# A nanobody against the helical face of a DUF86 protein

The surface this nanobody covers is mostly helical, with a short loop carrying a histidine and, just beyond it, a tyrosine. Methionines and a leucine offer hydrophobic footing, while arginine and lysine supply positive charge. The target is a DUF86 domain-containing protein from Pseudomonadota.

Target sequence: MTSLDELRLSDFLQHILDAIERCQRYTSGMDEARFCDDEKTQDAQDAVIRTFEIIGEASNNITKRFPDFAGEHPEIPWRMAIGMRNMLAHGYFTLNLSAIWTTIHRDLPSLHRNLRVLADLIDNQA

Starting nanobody: QVQLQESGGGLVQPGGSLRLSCAASGDVRDIFAAGWYRQAPGHQRELVAVKIDGFEPGYTESVKGRFTISRDNARKMVYLQMNSLKPEDTAVYYCNAEIARPSGGPFDTYDYWGQGTQVTVSS

Structure prediction before any mutation:
């Protein structure tokens, strides 16, 4: 892996980490019932869905451009992370708000923790 | 080229069951996400069920507990099992899918729609 490749990979990882942190901030102080209430929380839902798109697209770019890196790290649920972008397709998110909430609070903390370790390792090699 | 074709519709009595199938043909590596929509005469098309790889399926409230979306990746099929059918389930049902092709990345998907299959629930 070249030094330029390491910078590009580090950028993708940082985009995911930043998007997770924003997603957690957007839902701060809510519970699931409030998040799923379209009438009162649509701005937060829209903001979360944008972060899901960022996470999914950056994850897809990592698996496409750095397949050996992705294959070496099965602790990262790459298929699930990429699927986060598909919540936007054809209004699918309207039937998945509870799954989005679950992803934010069950899955994203471990994803963030695991990707932070990988991002730090790459930065220390530069 | 990829095509989606629905089948399995028909006339059924209230309380009956039908299994809709959606066959993906052509350059199909994987069906990554799928949804079922329905449209009754005089109504807008509504999303009924969705399955995205890596996530639990989602259902509109009126069909929860009665309908199940599933897929068979080896056969490139998406299904909608419809149980305890009611007259208000009468509609044309459409399959929509996001499909990965052999020539792209494994998760680079394209969007496809089927032609629809009629479901009629009447006594």
């Amino acid at each position: 892996m070249t030094s330029l490749d390491e910078l590009r990979l580090s950028d993708f990882l940082q985009h995911i980490l930043d998007a997770i942190e924003r997603c957690q901030r957007y839902t701060s102080g809510m519970d699931e019932a409030r998040f799923c209430d379209d009438e009162k929380t649509q701005d937060a839902q829209d903001a979360v869905i944008r972060t899901f798109e960022i996470i999914g697209e950056a994850s897809n770019n990592i698996t496409k451009r750095f397949p050996d890196f992705a294959g070496e790290h099965p602790e990262i649920p790459w298929r699930m992370a990429i699927g986060m972008r598909n919540m936007l397709a054809h209004g699918y998110f309207t039937l998945n708000l509870s799954a989005i909430w679950t992803t934010i609070h069950r899955d994203l903390p471990s994803l963030h923790r695991n990707l932070r370790v990988l991002a730090d390792l790459i930065d220390n090699q530069a | 080229q990829v095509q989606l074709q629905e089948s399995g519709g028909g006339l059924v009595q209230p309380g009956g069951s039908l299994r809709l199938s959606c066959a993906a043909s052509g350059d199909v590596r994987d069906i990554f996400a799928a949804g079922w929509y329905r449209q009754a005469p005089g109504h807008q098309r509504e999303l009924v069920a969705v399955k995205i790889d890596g996530f639990e399926p989602g259902y509109t409230e009126s069909v929860k507990g009665r309908f199940t979306i599933s897929r068979d990746n080896a056969r490139k099929m998406v299904y909608l099992q419809m149980n305890s059918l009611k007259p208000e389930d009468t509609a044309v049902y459409y399959c929509n899918a996001e499909i990965a092709r052999p020539s792209g990345g494994p998760f680079d998907t394209y969007d496809y729609w089927g032609q629809g299959t009629q479901v009629t629930v009447s006594s």

All structures and binding outcomes here are computed, not measured. Numbering is sequential along each chain, with no antibody scheme. Replacements are always in the binder, and each variant is built on and compared with the incumbent, the best design so far.

## 1. F32Y, D53Q and F55G

Carrying F32Y, D53Q and F55G, the nanobody is predicted to bind far more weakly, with no reliable pose. Its Phe32 normally lies against target Arg79, Ile82, Gly83 and Asn86, its Asp53 pairs with Arg79, and its Phe55 covers target Met80, Met84 and Met87. Losing a charge and a ring together is plausibly costly, though neither is isolated.

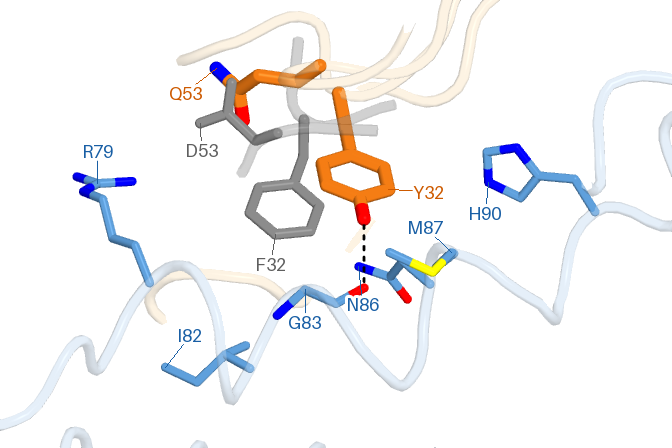
F32Y and D53Q near target Arg79, Ile82 and Asn86, with old side chains gray, new ones orange and target residues blue. Dashes in these pictures mark polar contacts in a single prediction; some don't hold up in repeat predictions, and the text doesn't count them.

## 2. F32Y and G58T

For F32Y with G58T, the model expects binding to fall sharply and finds no convincing complex. Binder Gly58 only grazes target Leu95 and Asn96. Either the branched threonine or the added hydroxyl at 32 could disturb the fit.

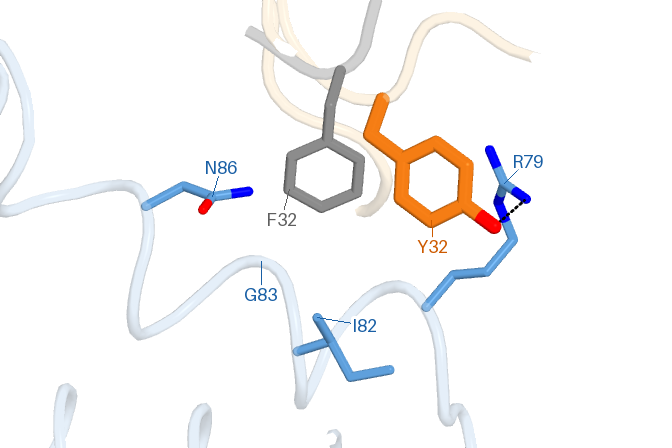
F32Y beside target Arg79, Ile82, Gly83 and Asn86.

## 3. N96H

The N96H mutant looks like a wash in the prediction. In CDR3, histidine preserves the asparagine's hydrogen bond to target Tyr92 and adds packing against target His90. The ring fits, but the starting design remains the incumbent.

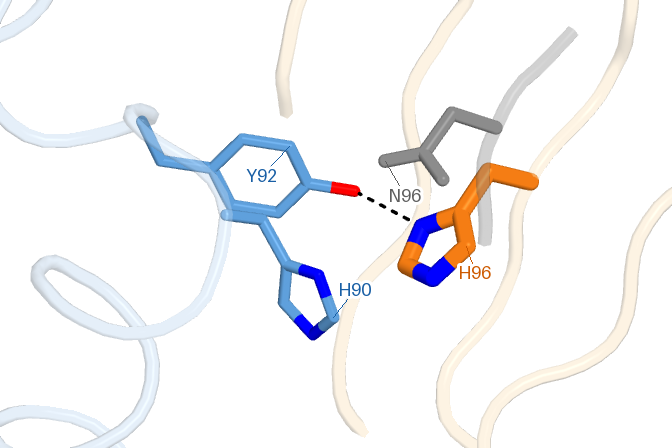
N96H with target His90 and Tyr92.

## 4. E98K

In the E98K variant, predicted recognition of the target is essentially unchanged. The CDR3 glutamate brushes target Asn86, Ala89 and His90, whereas lysine rests against the first two. Either charge seems acceptable, and the incumbent stays.

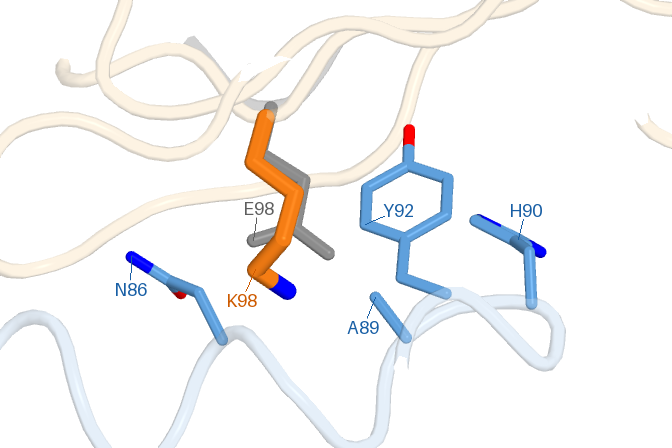
E98K near target Asn86, Ala89, His90 and Tyr92.

## 5. F55W, E56Y and A97V

With F55W, E56Y and A97V, the nanobody is probably a weaker binder. Its Trp55 still covers the methionines and hydrogen-bonds to the target Met80 backbone. Its Tyr56 makes a backbone hydrogen bond to target Tyr92, while Val97 has no steady contact.

Elsewhere, binder Tyr37 loses its hydrogen bond to the target His90 backbone, and binder Leu47 and Asn96 let go of Tyr92. That rearrangement may outweigh the gains.

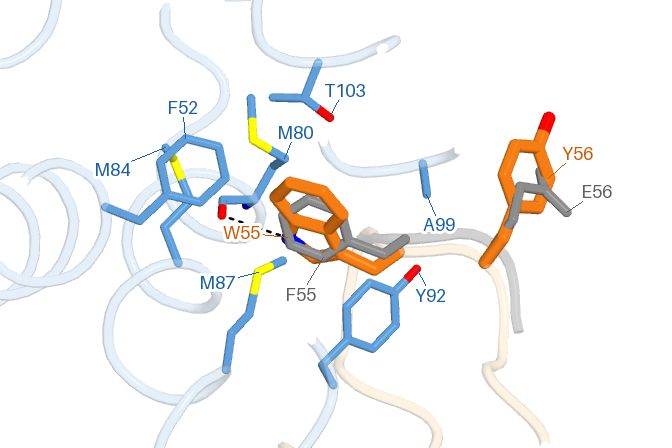
F55W and E56Y among target Met80, Met84, Met87 and Tyr92.

## 6. A33Y and V50Q

For A33Y with V50Q, expected binding drops steeply, leaving no trustworthy pose. Binder Ala33 sits at the edge of target Tyr92, and binder Val50 meets both Tyr92 and Leu95. I suspect crowding by the new ring, a polar amide in a greasy spot, or both.

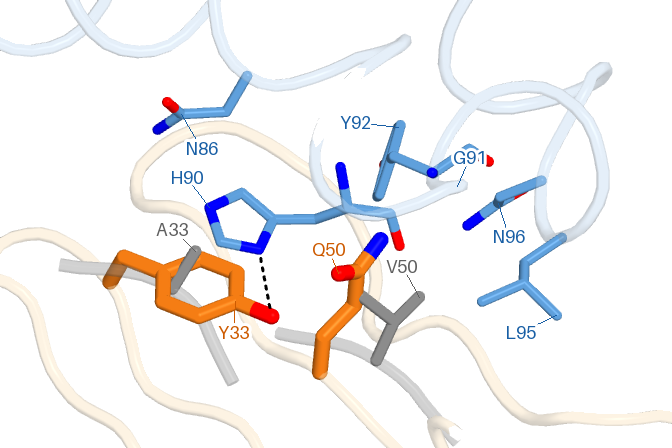
V50Q and A33Y around target His90, Tyr92 and Leu95.

## 7. D30A, F32V and N96Y

The D30A, F32V and N96Y mutant looks like a large step backward in the model, which cannot place it reliably. Alanine cannot keep binder Asp30's salt bridge to target Arg79, valine shortens the neighbouring contact at 32, and tyrosine adds bulk beside target Tyr92. Any of these could contribute.

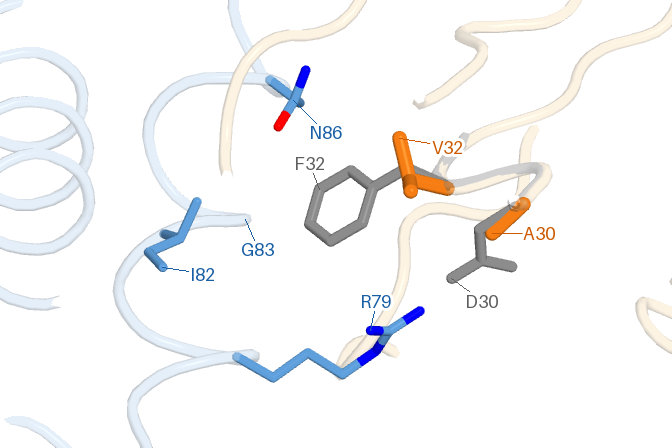
F32V and D30A laid onto the earlier pose, beside target Arg79, Ile82 and Asn86.

## 8. F32Y and G58S

In the F32Y and G58S variant, predicted recognition is poorer. Binder Ser58 gains packing on target Leu95 and a hydrogen bond to target Asn96, but binder Tyr32 retains only Arg79 of the phenylalanine's four partners. In CDR3, Phe107 and Asp108 also lose hydrogen bonds to target Arg85 and Asn60. Tyrosine at 32 is suspect, although it never appears alone.

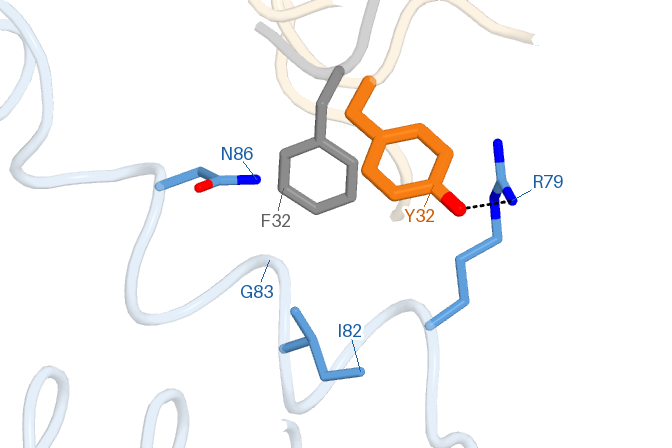
F32Y against target Arg79, Ile82, Gly83 and Asn86.

## 9. D30E, G105N and Y110D

Carrying D30E, G105N and Y110D, the nanobody probably binds far more weakly, and no dependable pose emerges. Glutamate keeps the charge that faces target Arg79, and binder Gly105 and Tyr110 have no steady target contacts to lose. The contacts do not explain this; CDR3's shape may be affected.

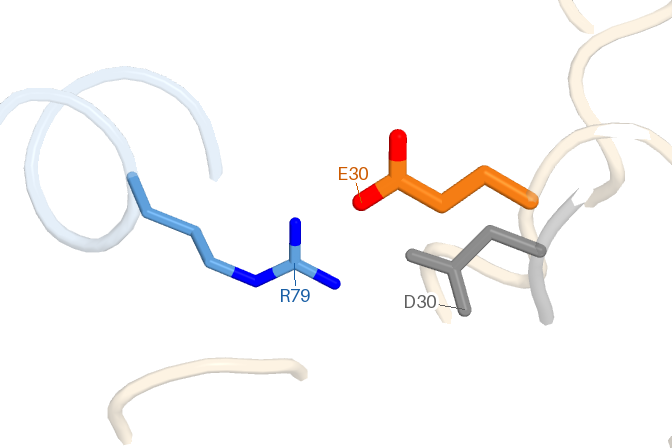
D30E laid onto the earlier pose, next to target Arg79.

## 10. V50A, I52S and F55Y

For V50A, I52S and F55Y, the model expects a steep fall in binding and settles on no clear complex. These CDR2 residues together cover target Met87, Tyr92, Leu95 and their neighbours. Shrinking two and adding two hydroxyls probably erodes that hydrophobic seal.

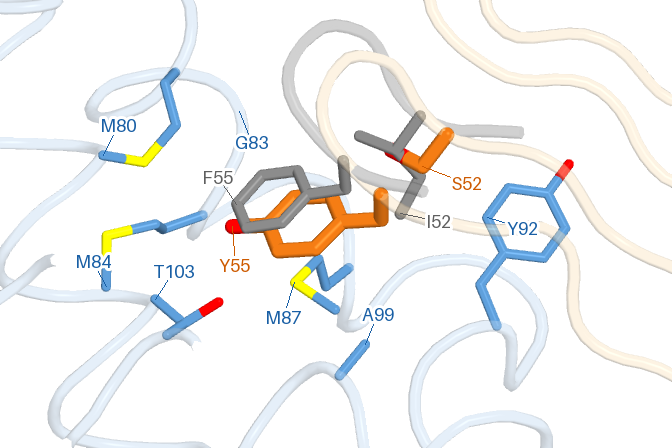
F55Y and I52S near target Met80, Met84, Met87 and Tyr92.

## 11. F107R

As modelled, the F107R mutant looks like a step backward. The CDR3 phenylalanine lies on target Arg79 and Ile82, with a backbone hydrogen bond to Arg85; arginine holds no steady contact. The binder's grip around target His90 and Tyr92 also shifts, much as in variant 5. A positive side chain presumably suits this arginine-flanked perch poorly.

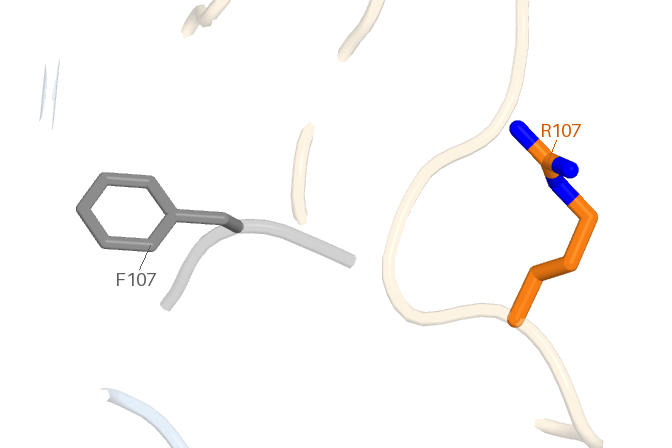
F107R with the old binder laid onto the new pose and no target residue close enough to draw.

## 12. E56P, N96H and E98K

In the E56P, N96H and E98K variant, predicted recognition is better, and it becomes the incumbent. Where binder Glu56 only skimmed target Asn96, proline sits against target Ala99. Binder His96 now hydrogen-bonds to both target His90 and Tyr92, and binder Lys98 lies along Asn86 and Ala89. Meanwhile binder Asp111 gives up its hold on His90.

N96H and E98K were each neutral alone, so the gain may come from proline or from the combination.

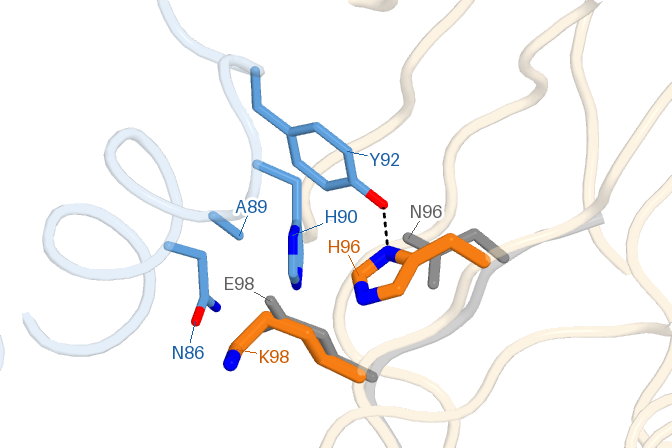
E98K and N96H beside target Asn86, Ala89, His90 and Tyr92.

## 13. F55L and G58S

With F55L and G58S, the nanobody is probably weaker than the new incumbent. Its Leu55 reaches target Met87 and Ala99 but abandons Met80, Met84 and Thr103, and its Pro56 leaves Ala99. Binder Ser58 adds hydrogen bonds to target Asn96 and the Leu95 backbone, which apparently do not make up for the lost packing.

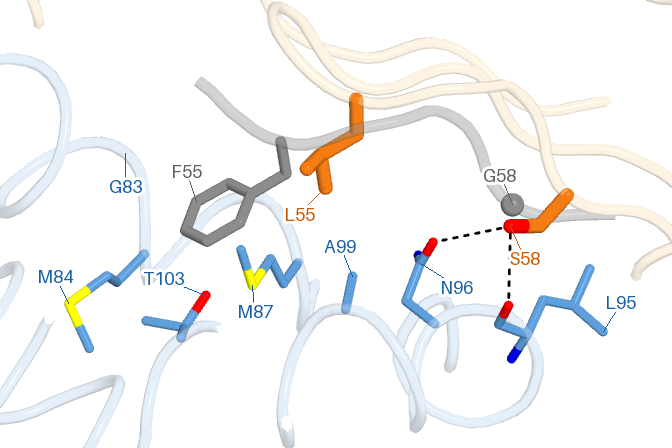
F55L and G58S near target Met84, Met87, Leu95 and Asn96.

## 14. D30N, Y59P and D111Y

For D30N, Y59P and D111Y, computed binding falls sharply, with no credible pose. Binder position 30 loses its charge, while positions 59 and 111 previously just skirted target Leu95 and His90. Proline might distort the strand, or tyrosine crowd the target loop; the causes cannot be separated.

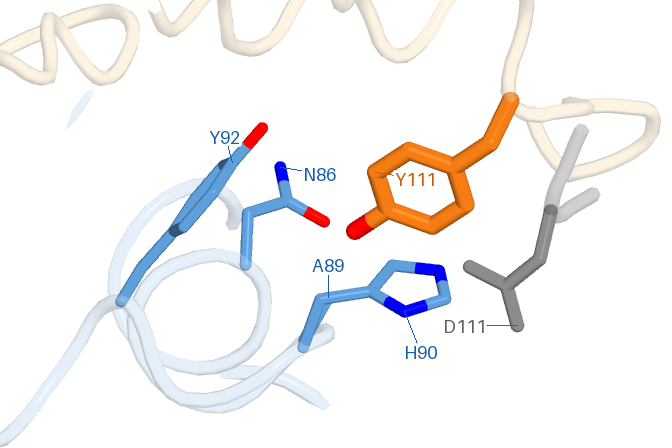
D111Y near target Asn86, Ala89, His90 and Tyr92.

## 15. Y59L and D111S

The Y59L and D111S mutant comes out about even in the prediction, so the incumbent stands. Both positions stay marginal to target Leu95 and His90. Binder His96 gains a backbone hydrogen bond to target Tyr92, while binder Lys98 loses packing on Asn86. Neither original side chain seems essential.

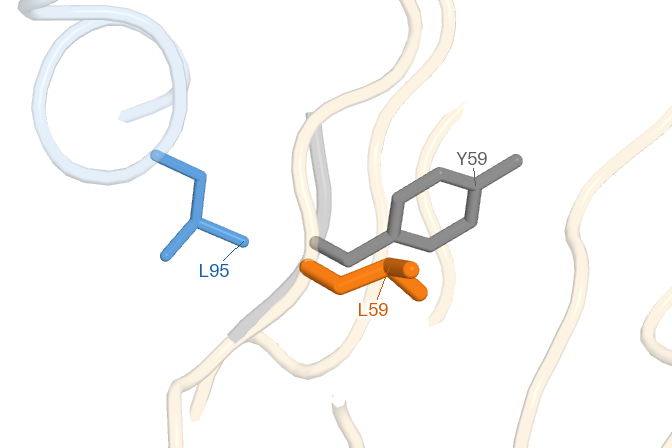
Y59L beside target Leu95.

## 16. G35L, P57K and D111G

In the G35L, P57K and D111G variant, predicted recognition is far poorer, and the pose is unresolved. Binder Gly35 makes a backbone hydrogen bond to target Tyr92, an approach leucine could obstruct. Binder Pro57 and Asp111 hardly engage the target, but their replacements could alter loop shape.

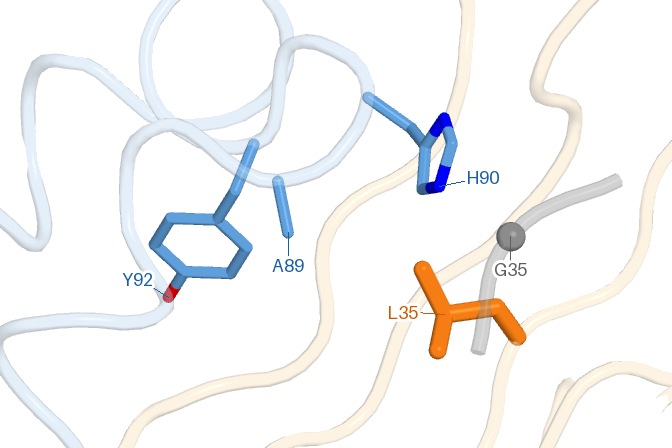
G35L next to target Ala89, His90 and Tyr92.

## 17. D53E and G54F

Carrying D53E and G54F, the nanobody is probably a stronger binder, and it takes over as incumbent. Its Glu53 keeps the salt bridge to target Arg79 and now packs against it too. Its Phe54, replacing a glycine without steady contacts, covers Arg79 and Met80, while Phe55 releases Met80. Binder Pro56 also gains a backbone hydrogen bond to target Asn96.

Arginine offers both a charged tip and a greasy stem, and this pair plausibly exploits both.

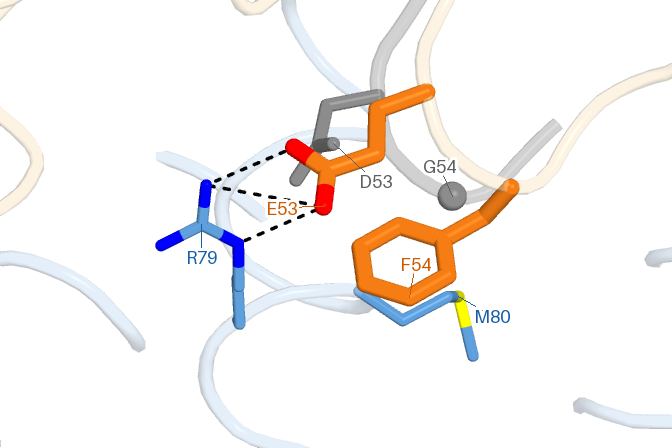
D53E and G54F against target Arg79 and Met80.

## 18. F32H

For F32H, the model expects binding to rise, making this the incumbent. Binder Phe32 by now packs only on target Arg79, and histidine merely brushes target Asn86. The binder also loses Asp30's salt bridge and Glu53's packing with Arg79, so the contacts do not explain the gain. A smaller polar ring may simply suit the remodelled site.

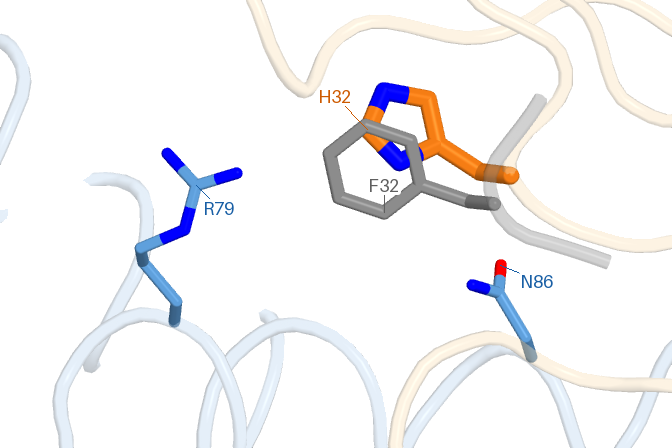
F32H near target Arg79 and Asn86.

## What this target wants

The best design is variant 18, carrying F32H, D53E, G54F, E56P, N96H and E98K. It has a confident modelled interface and is predicted to bind far better than the start.

Final sequence: QVQLQESGGGLVQPGGSLRLSCAASGDVRDIHAAGWYRQAPGHQRELVAVKIEFFPPGYTESVKGRFTISRDNARKMVYLQMNSLKPEDTAVYYCHAKIARPSGGPFDTYDYWGQGTQVTVSS

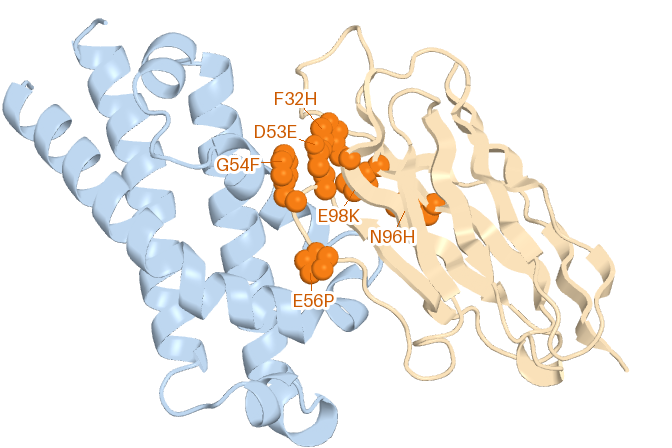
The final complex, target pale blue and binder pale orange, with side chains that differ from the start as orange spheres.

The predictions favor a close hydrophobic fit around target Tyr92, Leu95 and Met87, supplied by binder Ala33, Leu47, Val50 and Ile52. Binder Gly35 and Tyr37 add hydrogen bonds at target Tyr92 and His90, while binder His96 engages both and Trp113 packs on His90.

Along the helix, they favor phenylalanines at binder 54 and 55 over the methionines, an acid at 53 for target Arg79, and Phe107 against Arg79 and Ile82. Binder Asp108 holds target Asn60 and Lys64. Histidine is preferred at 32 in the final setting, and proline at 56 belongs to a favorable combination.

The clearest thing to avoid is arginine at binder 107. On evidence from combined replacements only, the predictions also disfavor tyrosine at 32, bulk at 33 or 35, smaller or polar residues at 50 and 52, and departures from phenylalanine at 55.